Residue replacements in a minibinder against a putative bacterial peptidase

A glycine in one of the target's strands lies where the two main parts of the starting interface meet. Its backbone hydrogen-bonds to a strand of the binder, while a methionine from the binder's first helix rests against it. The target is a putative bacterial peptidase, possibly a single domain of the full protein, and the binder is a 63-residue minibinder.

Target sequence: MTSNARLKPGDILVTGATASIWGYSCELERTMIMGEPTPKQERFFNLMLEVQTLAIQSVKPGIPCGAVDRVVRDFFTEHGLEPYWRHHTGHAKSTQVHEAPFLDIGDQRTIEVGMVFTVEPGIYVPGLGGFRHSDTVAVTPEGVELITYYPRDLARLIIPV

Starting binder sequence: QDWEGMTPDERAKAAALEMFASLLARAGERVDLSKPHIVFSDEDDDDGVRVRELSIFADLPRR

In silico complex, binder last:
């Protein structure tokens, strides 16, 4: 009897894993789809993947934290996604629980080598679901090093049903 | 992945556990995958966007 089942074909699921790596609480999230994606699911998944990729690529020392969120917000505007925006791009990881630089358009603090951030833009579509990947990155002199690793492409994130 | 005989819920848990194991392999940490904490949440926001989340984390060592 499957009347208690939480998931069914067609559902969108954000899966997450958290572990301590190099003394930081590192977060990894992936959007997974139960069964063959519809064209609409595929479209929004790919938009989410693209904007997360741009956000990760924009993280580098010497720019304000808010500049990363500006990249994400410009992407949302360019693609007509403003109604589906809910939160800033990410936040720093630190030993302090509540106060960290945010990847938020208003945060003017400069990104520095050795900082650690989540990068987790999400697209939230009424009647369809939420699409979000999250990765944790460490800032290097050249840009970032990904602390979290897992396939990000849709083909690897379909759960057969 | 061997999906045979698994319900959709079980398949999602198996995929999430694989992801968790991959995360910890990066750290070189040994993790007992027989006892992870698994939390499912299924909530609508005020605008009717349904978000289903499945989260996995291990017990962290005490300080």
């Amino acid at each position: 009897m499957t009347s208690n089942a939480r998931l069914k074909p067609g559902d969108i699921l954000v899966t997450g894993a958290t572990a301590s790596i190099w003394g930081y609480s590192c977060e990894l999230e992936r959007t997974m789809i139960m069964g063959e994606p519809t064209p609409k699911q595929e479209r929004f998944f790919n938009l989410m993947l693209e904007v997360q990729t741009l956000a990760i690529q924009s993280v580098k020392p010497g720019i304000p934290c808010g500049a990363v969120d500006r990249v994400v917000r410009d992407f949302f505007t360019e693609h007509g996604l403003e109604p589906y925006w809910r939160h800033h791009t990410g936040h720093a990881k630190s030993t302090q629980v509540h106060e960290a630089p945010f990847l938020d358009i208003g945060d003017q603090r400069t990104i520095e080598v050795g900082m650690v951030f989540t990068v987790e833009p999400g697209i939230y579509v009424p009647g369809l679901g939420g699409f979000r990947h999250s990765d944790t990155v460490a800032v290097t002199p050249e840009g970032v090093e990904l602390i979290t690793y897992y396939p990000r492409d849709l083909a690897r994130l379909i759960i057969p049903v | 992945q061997d999906w045979e005989g698994m319900t959709p819920d079980e398949r999602a848990k198996a995929a999430a556990l694989e992801m968790f194991a991959s995360l910890l392999a990066r750290a070189g940490e040994r993790v007992d995958l027989s006892k992870p904490h698994i939390v499912f949440s299924d909530e609508d926001d005020d605008d009717g966007v349904r978000v289903r989340e499945l989260s996995i984390f291990a017990d962290l060592p005490r300080r």

The glycine is target Gly16. The binder's second strand pairs with the target backbone at Val14, Gly16 and Thr18, and its first helix covers a surface that includes target Leu7, Leu28, Met32 and Tyr150. All structures and binding outcomes described here are computed, and none has been measured. Each trial makes its replacements in the baseline, the best binder so far, and is compared with it.

Trial 1. Ser55Asn alters the binder's second strand, where the serine only grazes target Gly16. The replacement is predicted to strengthen binding and enters the baseline. Asn55 makes light contact with target Gly16 and Glu29. Elsewhere, binder Gly48 gains a backbone hydrogen bond to target Gly127, and binder Leu60 meets target Ser20. The asparagine's own contacts are too slight to explain the gain, which may reflect better seating of the strand as a whole.

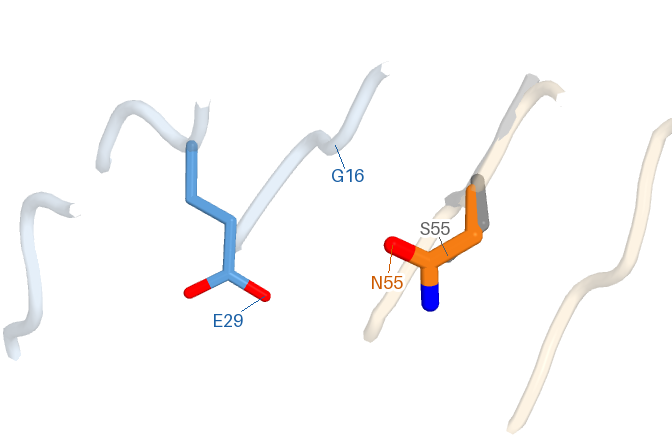
Ser55Asn near target Gly16 and Glu29, with the old side chain in gray, the new one in orange and target residues in blue. The close-ups each come from a single predicted structure, whose polar contacts are dashed; the text follows the consensus of the predictions, so the two can differ.

Trial 2. Arg52Lys exchanges one basic residue for another in the second strand. The arginine forms a salt bridge with target Asp11, pairs through its backbone with Val14 and lies near the like charge of Lys8. Predicted binding is essentially unchanged, and Arg52 stays. The lysine keeps these interactions and adds a hydrogen bond to the backbone of target Arg6, while binder Ala16 loses touch with target Thr15. Either long, positive side chain appears able to serve the aspartate.

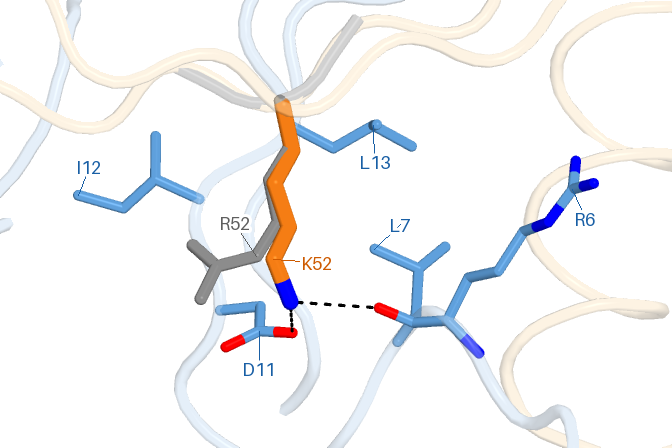
Arg52Lys with target Arg6, Leu7, Asp11, Ile12 and Leu13.

Trial 3. Arg62Pro falls in the binder's C-terminal loop, where the arginine has no lasting contact with the target. The replacement is computed to be neutral and is not kept. Proline is equally detached, and the contact between binder Leu60 and target Ser20 disappears without evident cost, suggesting that the tail contributes little.

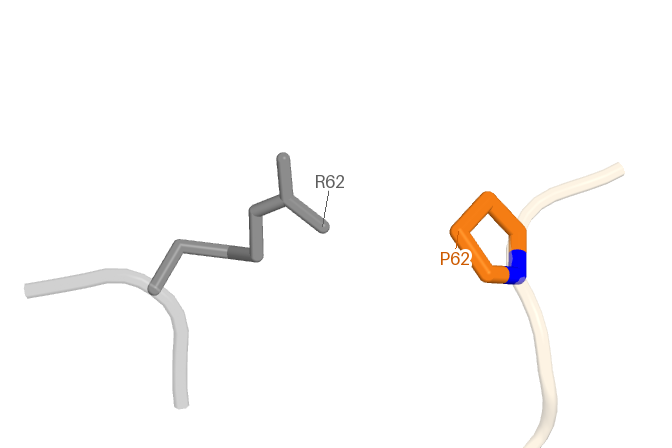
Arg62Pro, with the old binder laid onto the new pose and no target residue close enough to draw.

Trial 4. Gly48Tyr and Val49Trp place adjacent aromatic residues at the start of the second strand. The glycine shares a backbone hydrogen bond with target Gly127, and the valine nestles against target Tyr124, Val125, Pro126 and Gly129. The result is a large predicted loss, and the pair is discarded. Tyr48 leans on target Pro126 but lacks the backbone bond, while Trp49 reaches target Arg86 and leaves Gly129. Binder Asp9 and Phe40 also lose interactions with target Arg6. The rings probably prevent a close approach to this turn of the target, although their separate effects are unknown.

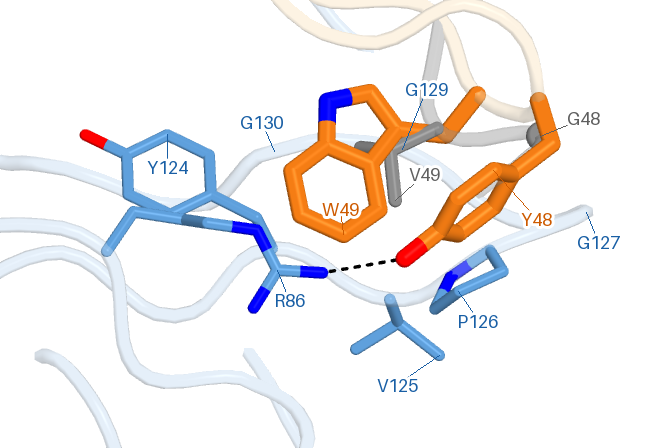
Gly48Tyr and Val49Trp with target Arg86, Tyr124, Val125, Pro126, Gly127, Gly129 and Gly130.

Trial 5. Ile56Val shortens a second-strand residue whose backbone hydrogen-bonds to target Gly16 and Thr18. The prediction shows no appreciable change in binding, so the baseline stands. Valine preserves the pairing, while binder Phe40 moves from target Arg6 and Leu7 to Ala5. Both side chains are β-branched and suit a strand, which is plausibly what a position acting through its backbone requires.

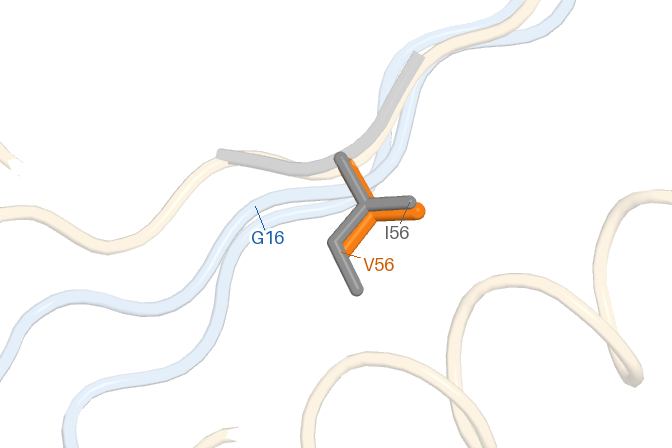
Ile56Val beside target Gly16.

Trial 6. Pro8Trp changes the start of the binder's first helix, where the proline touches target Leu7 and Val161. Binding is computed to be about the same, and the replacement is set aside. The tryptophan covers more surface, adding target Lys8, Pro9 and Met34, but binder Trp3 loses contact with target Ile159. There is evidently room for a large side chain, though filling it does not by itself bring a gain.

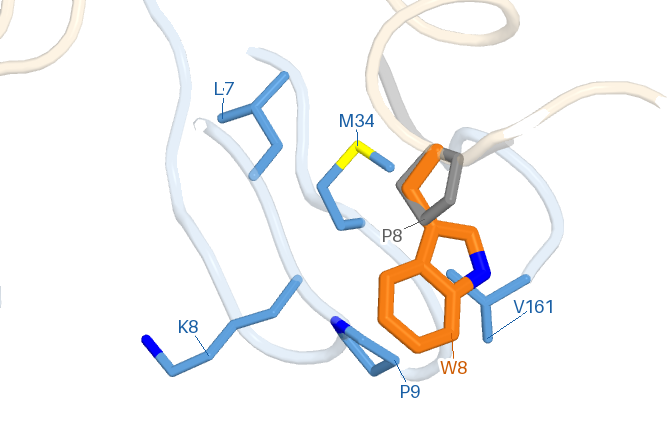
Pro8Trp with target Leu7, Lys8, Pro9, Met34 and Val161.

Trial 7. Ala12Gln in the first helix is combined with Arg52His. The alanine sits lightly against target Leu7, Leu13 and Ile159, and the arginine supplies the salt bridge to target Asp11. Together the replacements are predicted to weaken binding, and neither is kept. Gln12 hydrogen-bonds to target Arg6, Thr15 and the backbone of Val14. His52 retains the strand pairing and touches target Leu7, Asp11 and Leu13, but forms no salt bridge. The missing charge may be responsible, or the glutamine may crowd the helix, since binder Ala15 and Ala16 both lose contacts.

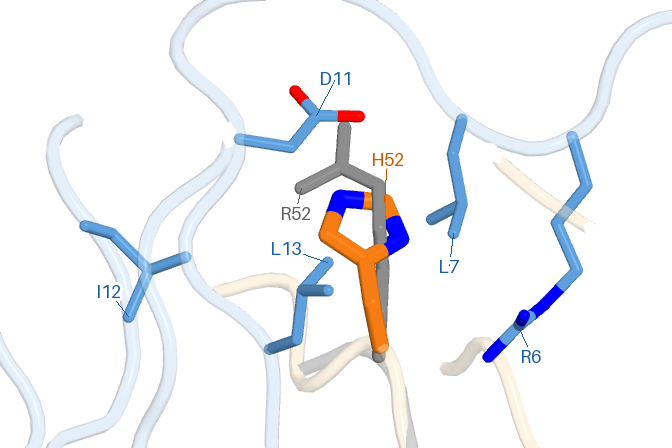
Arg52His with target Arg6, Leu7, Asp11, Ile12 and Leu13.

Trial 8. Arg52Met and Glu53Arg alter neighboring charges on the second strand. Arg52 pairs with target Asp11, while Glu53 forms a salt bridge with target Arg132 and lies near Glu29. The combination is computed to be unfavorable and is dropped. Methionine rests against target Leu7 and Asp11 without a charge to offer, and Arg53 now faces the like charge of target Arg132. Lost electrostatic complementarity is the likely cause, though it cannot be apportioned between the positions.

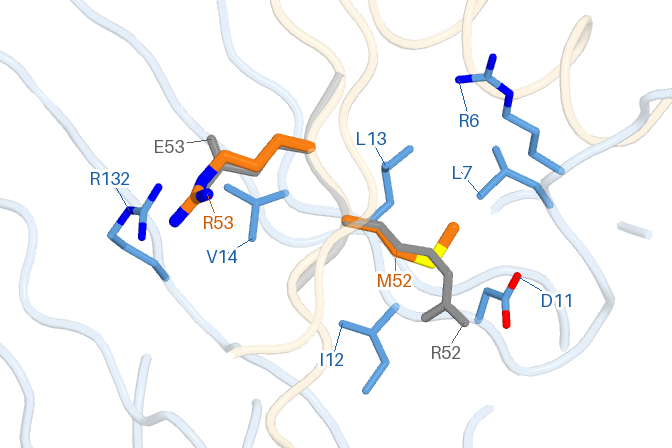
Arg52Met and Glu53Arg with target Arg6, Leu7, Asp11, Ile12, Leu13, Val14 and Arg132.

Trial 9. Leu23Phe in the first helix accompanies Asp47Asn in the loop before the second strand. The leucine contacts target Ala17, Thr18, Ala19, Ile21, Leu28 and Thr148, and the aspartate forms a salt bridge with target Arg86. Neither a gain nor a loss is predicted, and the baseline is retained. Phe23 keeps much of the hydrophobic patch but leaves target Ala17 and Thr18, and Asn47 merely brushes target Pro126. The salt bridge from binder Arg26 to target Glu145 also goes. Unless opposing effects cancel, these particular salt bridges appear dispensable.

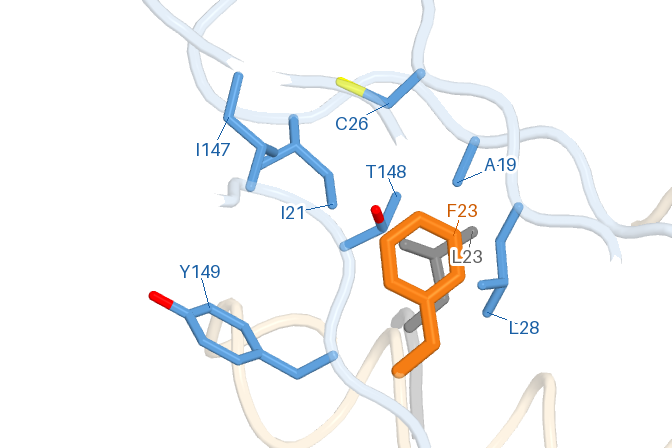
Leu23Phe with target Ala19, Ile21, Cys26, Leu28, Ile147, Thr148 and Tyr149.

Trial 10. Pro8Leu is paired with Pro36Ser. Pro8 touches target Leu7 and Val161 from the first helix, whereas Pro36, in the first strand, makes no persistent target contact. The pair gives a predicted gain, and both replacements join Asn55 in the baseline. Leu8 extends the contact to target Lys8, Pro9 and Met34, while Ser36 stays clear of the target. Leucine suits this largely nonpolar patch, but tryptophan reached the same residues without benefit, so coverage alone is an insufficient explanation. Leucine may fit better, or removing a proline from the strand may help the binder's fold.

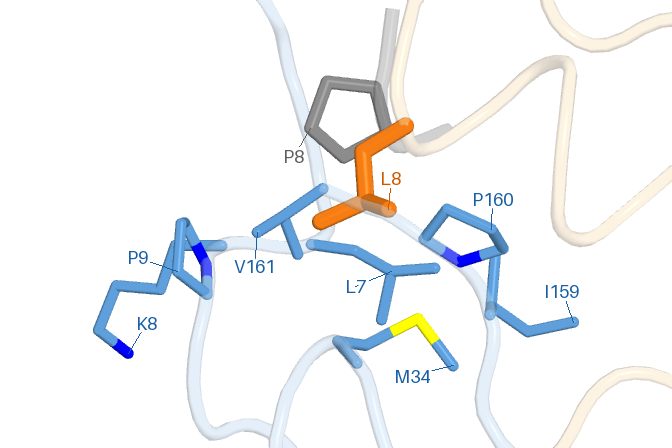
Pro8Leu with target Leu7, Lys8, Pro9, Met34, Ile159, Pro160 and Val161.

Trial 11. Gly28Phe adds a ring in the loop after the first helix, where the glycine has no stable target contact. This is predicted to weaken binding sharply, and the glycine stays. Phe28 meets target Ile21, and binder Ala27 loses its own contact with that residue. New backbone hydrogen bonds from binder Ala58 and Leu60 to target Ser20 do not compensate. Glycine often ends a helix with a backbone geometry that other residues adopt poorly, so the cost may arise within the binder.

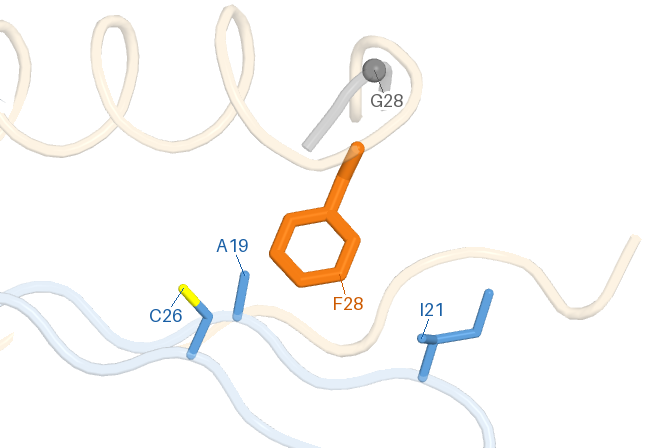
Gly28Phe with target Ala19, Ile21 and Cys26.

Trial 12. Phe20Ile changes a first-helix residue that rests on target Ala17, and Glu53Asp shortens the second-strand partner of target Arg132. A predicted loss follows, leaving the baseline as it was. Ile20 still touches target Ala17, and Asp53 keeps the salt bridge while avoiding the like charge of target Glu29. These contacts do not explain the result. Isoleucine's lower helix propensity or aspartate's shorter reach could each contribute.

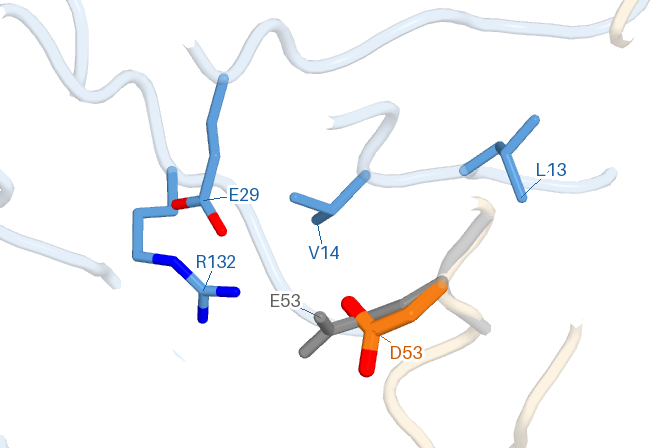
Glu53Asp with target Leu13, Val14, Glu29 and Arg132.

Trial 13. Met19Ser is made together with Arg62Ser. From the first helix, the methionine spans target Thr15, Gly16, Leu28, Glu29, Arg30, Met32 and Tyr150, while the arginine in the tail is unengaged. The pair is computed to be unfavorable and is not adopted. Ser19 reaches only target Tyr150, and Ser62 remains free. Since position 62 tolerated proline, the space vacated by the methionine is the more probable cause, although that replacement is not tested alone.

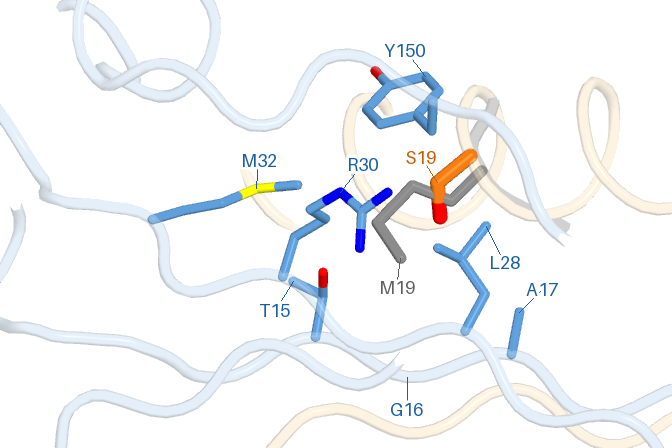
Met19Ser with target Thr15, Gly16, Ala17, Leu28, Arg30, Met32 and Tyr150.

Trial 14. Gly28Phe is now combined with Phe57Tyr. The loop glycine makes no sustained target contact, and the second-strand phenylalanine lies against target Thr18. The predicted loss is large, and both replacements are discarded. Phe28 again meets target Ile21, Tyr57 keeps the contact with Thr18, and binder Phe40 loses target Arg6. Gly28Phe alone gave a similarly severe outcome, so it is probably sufficient to account for this one.

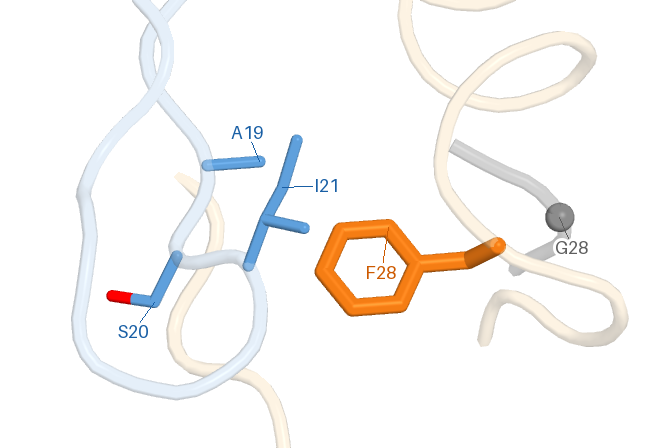
Gly28Phe with target Ala19, Ser20 and Ile21.

Trial 15. Lys13Glu reverses a charge on the first helix, at a position with no regular target partner. The replacement is computed to make little difference and is not carried forward. Glutamate also stays out of the interface, which presumably leaves the sign of this charge unimportant.

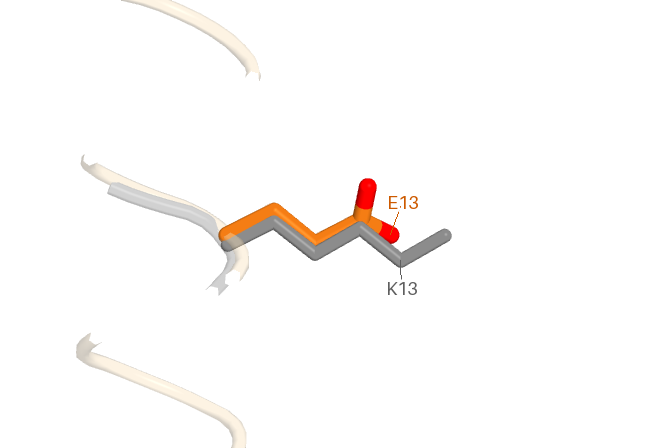
Lys13Glu, with no target residue close enough to draw.

Trial 16. Arg50Asn removes a positive charge from the second strand, where the arginine lies close to the like charge of target Lys8. The change is predicted to weaken binding, so Arg50 remains. Asn50 only skims target Gly129 and Gly130, and the backbone hydrogen bond between binder Gly48 and target Gly127 is lost. Asparagine is a poorer strand former than arginine, and a loosening of this end of the strand may outweigh any relief from repulsion.

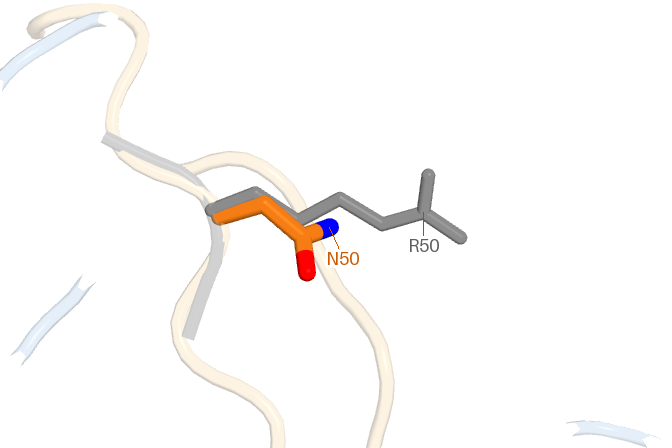
Arg50Asn, with no target residue close enough to draw.

Trial 17. Asp9Asn in the first helix accompanies Val51Glu in the second strand. The aspartate touches target Ala5 and Arg6 and hydrogen-bonds to the backbone of Arg6 and Leu7, while the valine lies against target Tyr124. The pair is computed to be strongly unfavorable and is rejected. The binder shifts on the target: Asn9 bonds to the backbone of target Ala5 and Leu7, and Glu51 leaves Tyr124 for a salt bridge with target Arg132. Binder Asp45 and Asp47 both lose their salt bridges to target Arg86. Either replacement could drive the shift, by weakening the hold on the target's N-terminal loop or by putting a charge at a nonpolar contact.

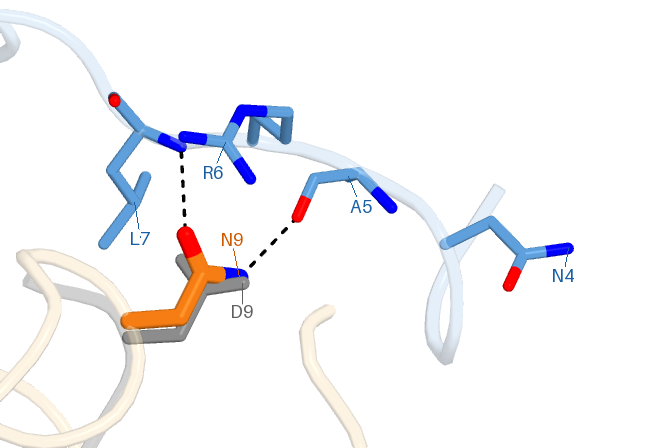
Asp9Asn with target Asn4, Ala5, Arg6 and Leu7.

The best design overall is the baseline from trial 10, which carries Pro8Leu, Pro36Ser and Ser55Asn. It is predicted to bind more strongly than the starting design, and its interface is modelled with confidence.

Final binder sequence: QDWEGMTLDERAKAAALEMFASLLARAGERVDLSKSHIVFSDEDDDDGVRVRELNIFADLPRR

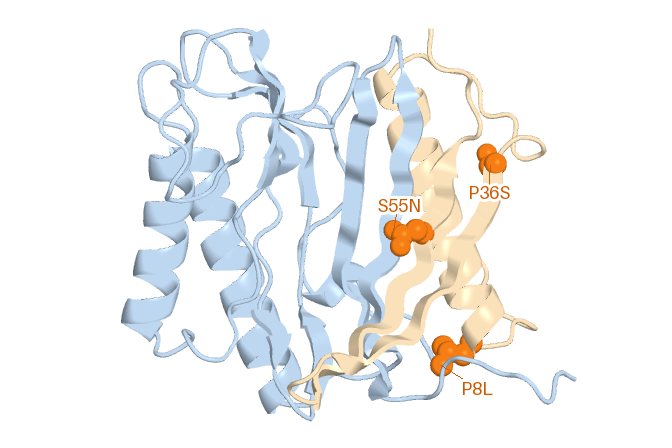
The final complex, with the target in pale blue, the binder in pale orange and the side chains that differ from the start as orange spheres.

The predictions favor a binder that pairs a strand with the target backbone and lays a helix alongside. Binder positions 52, 54, 56 and 58 bond to target Val14, Gly16 and Thr18, with isoleucine or valine serving at 56 and asparagine preferred to serine at 55. The favored strand has arginine or lysine at 52 for target Asp11, glutamate at 53 for target Arg132, and arginine at 50. It begins with compact Gly48 against target Gly127, followed by valines at 49 and 51 against target Tyr124.

On the helix, the models favor a long nonpolar side chain at 19 over target Leu28 and Met32, a hydrophobic residue at 23, and aspartate at 9 for the target's N-terminal loop. Leucine at 8 is favored in combination with serine at 36, while positions 13 and 62 appear tolerant. The predictions argue against replacing binder Gly28 with phenylalanine or Arg50 with asparagine. With less certainty, because the evidence comes from paired replacements, they also argue against aromatic bulk at 48 and 49, a charge at 51, a small polar residue at 19, and loss of the complementary charges at 52 and 53.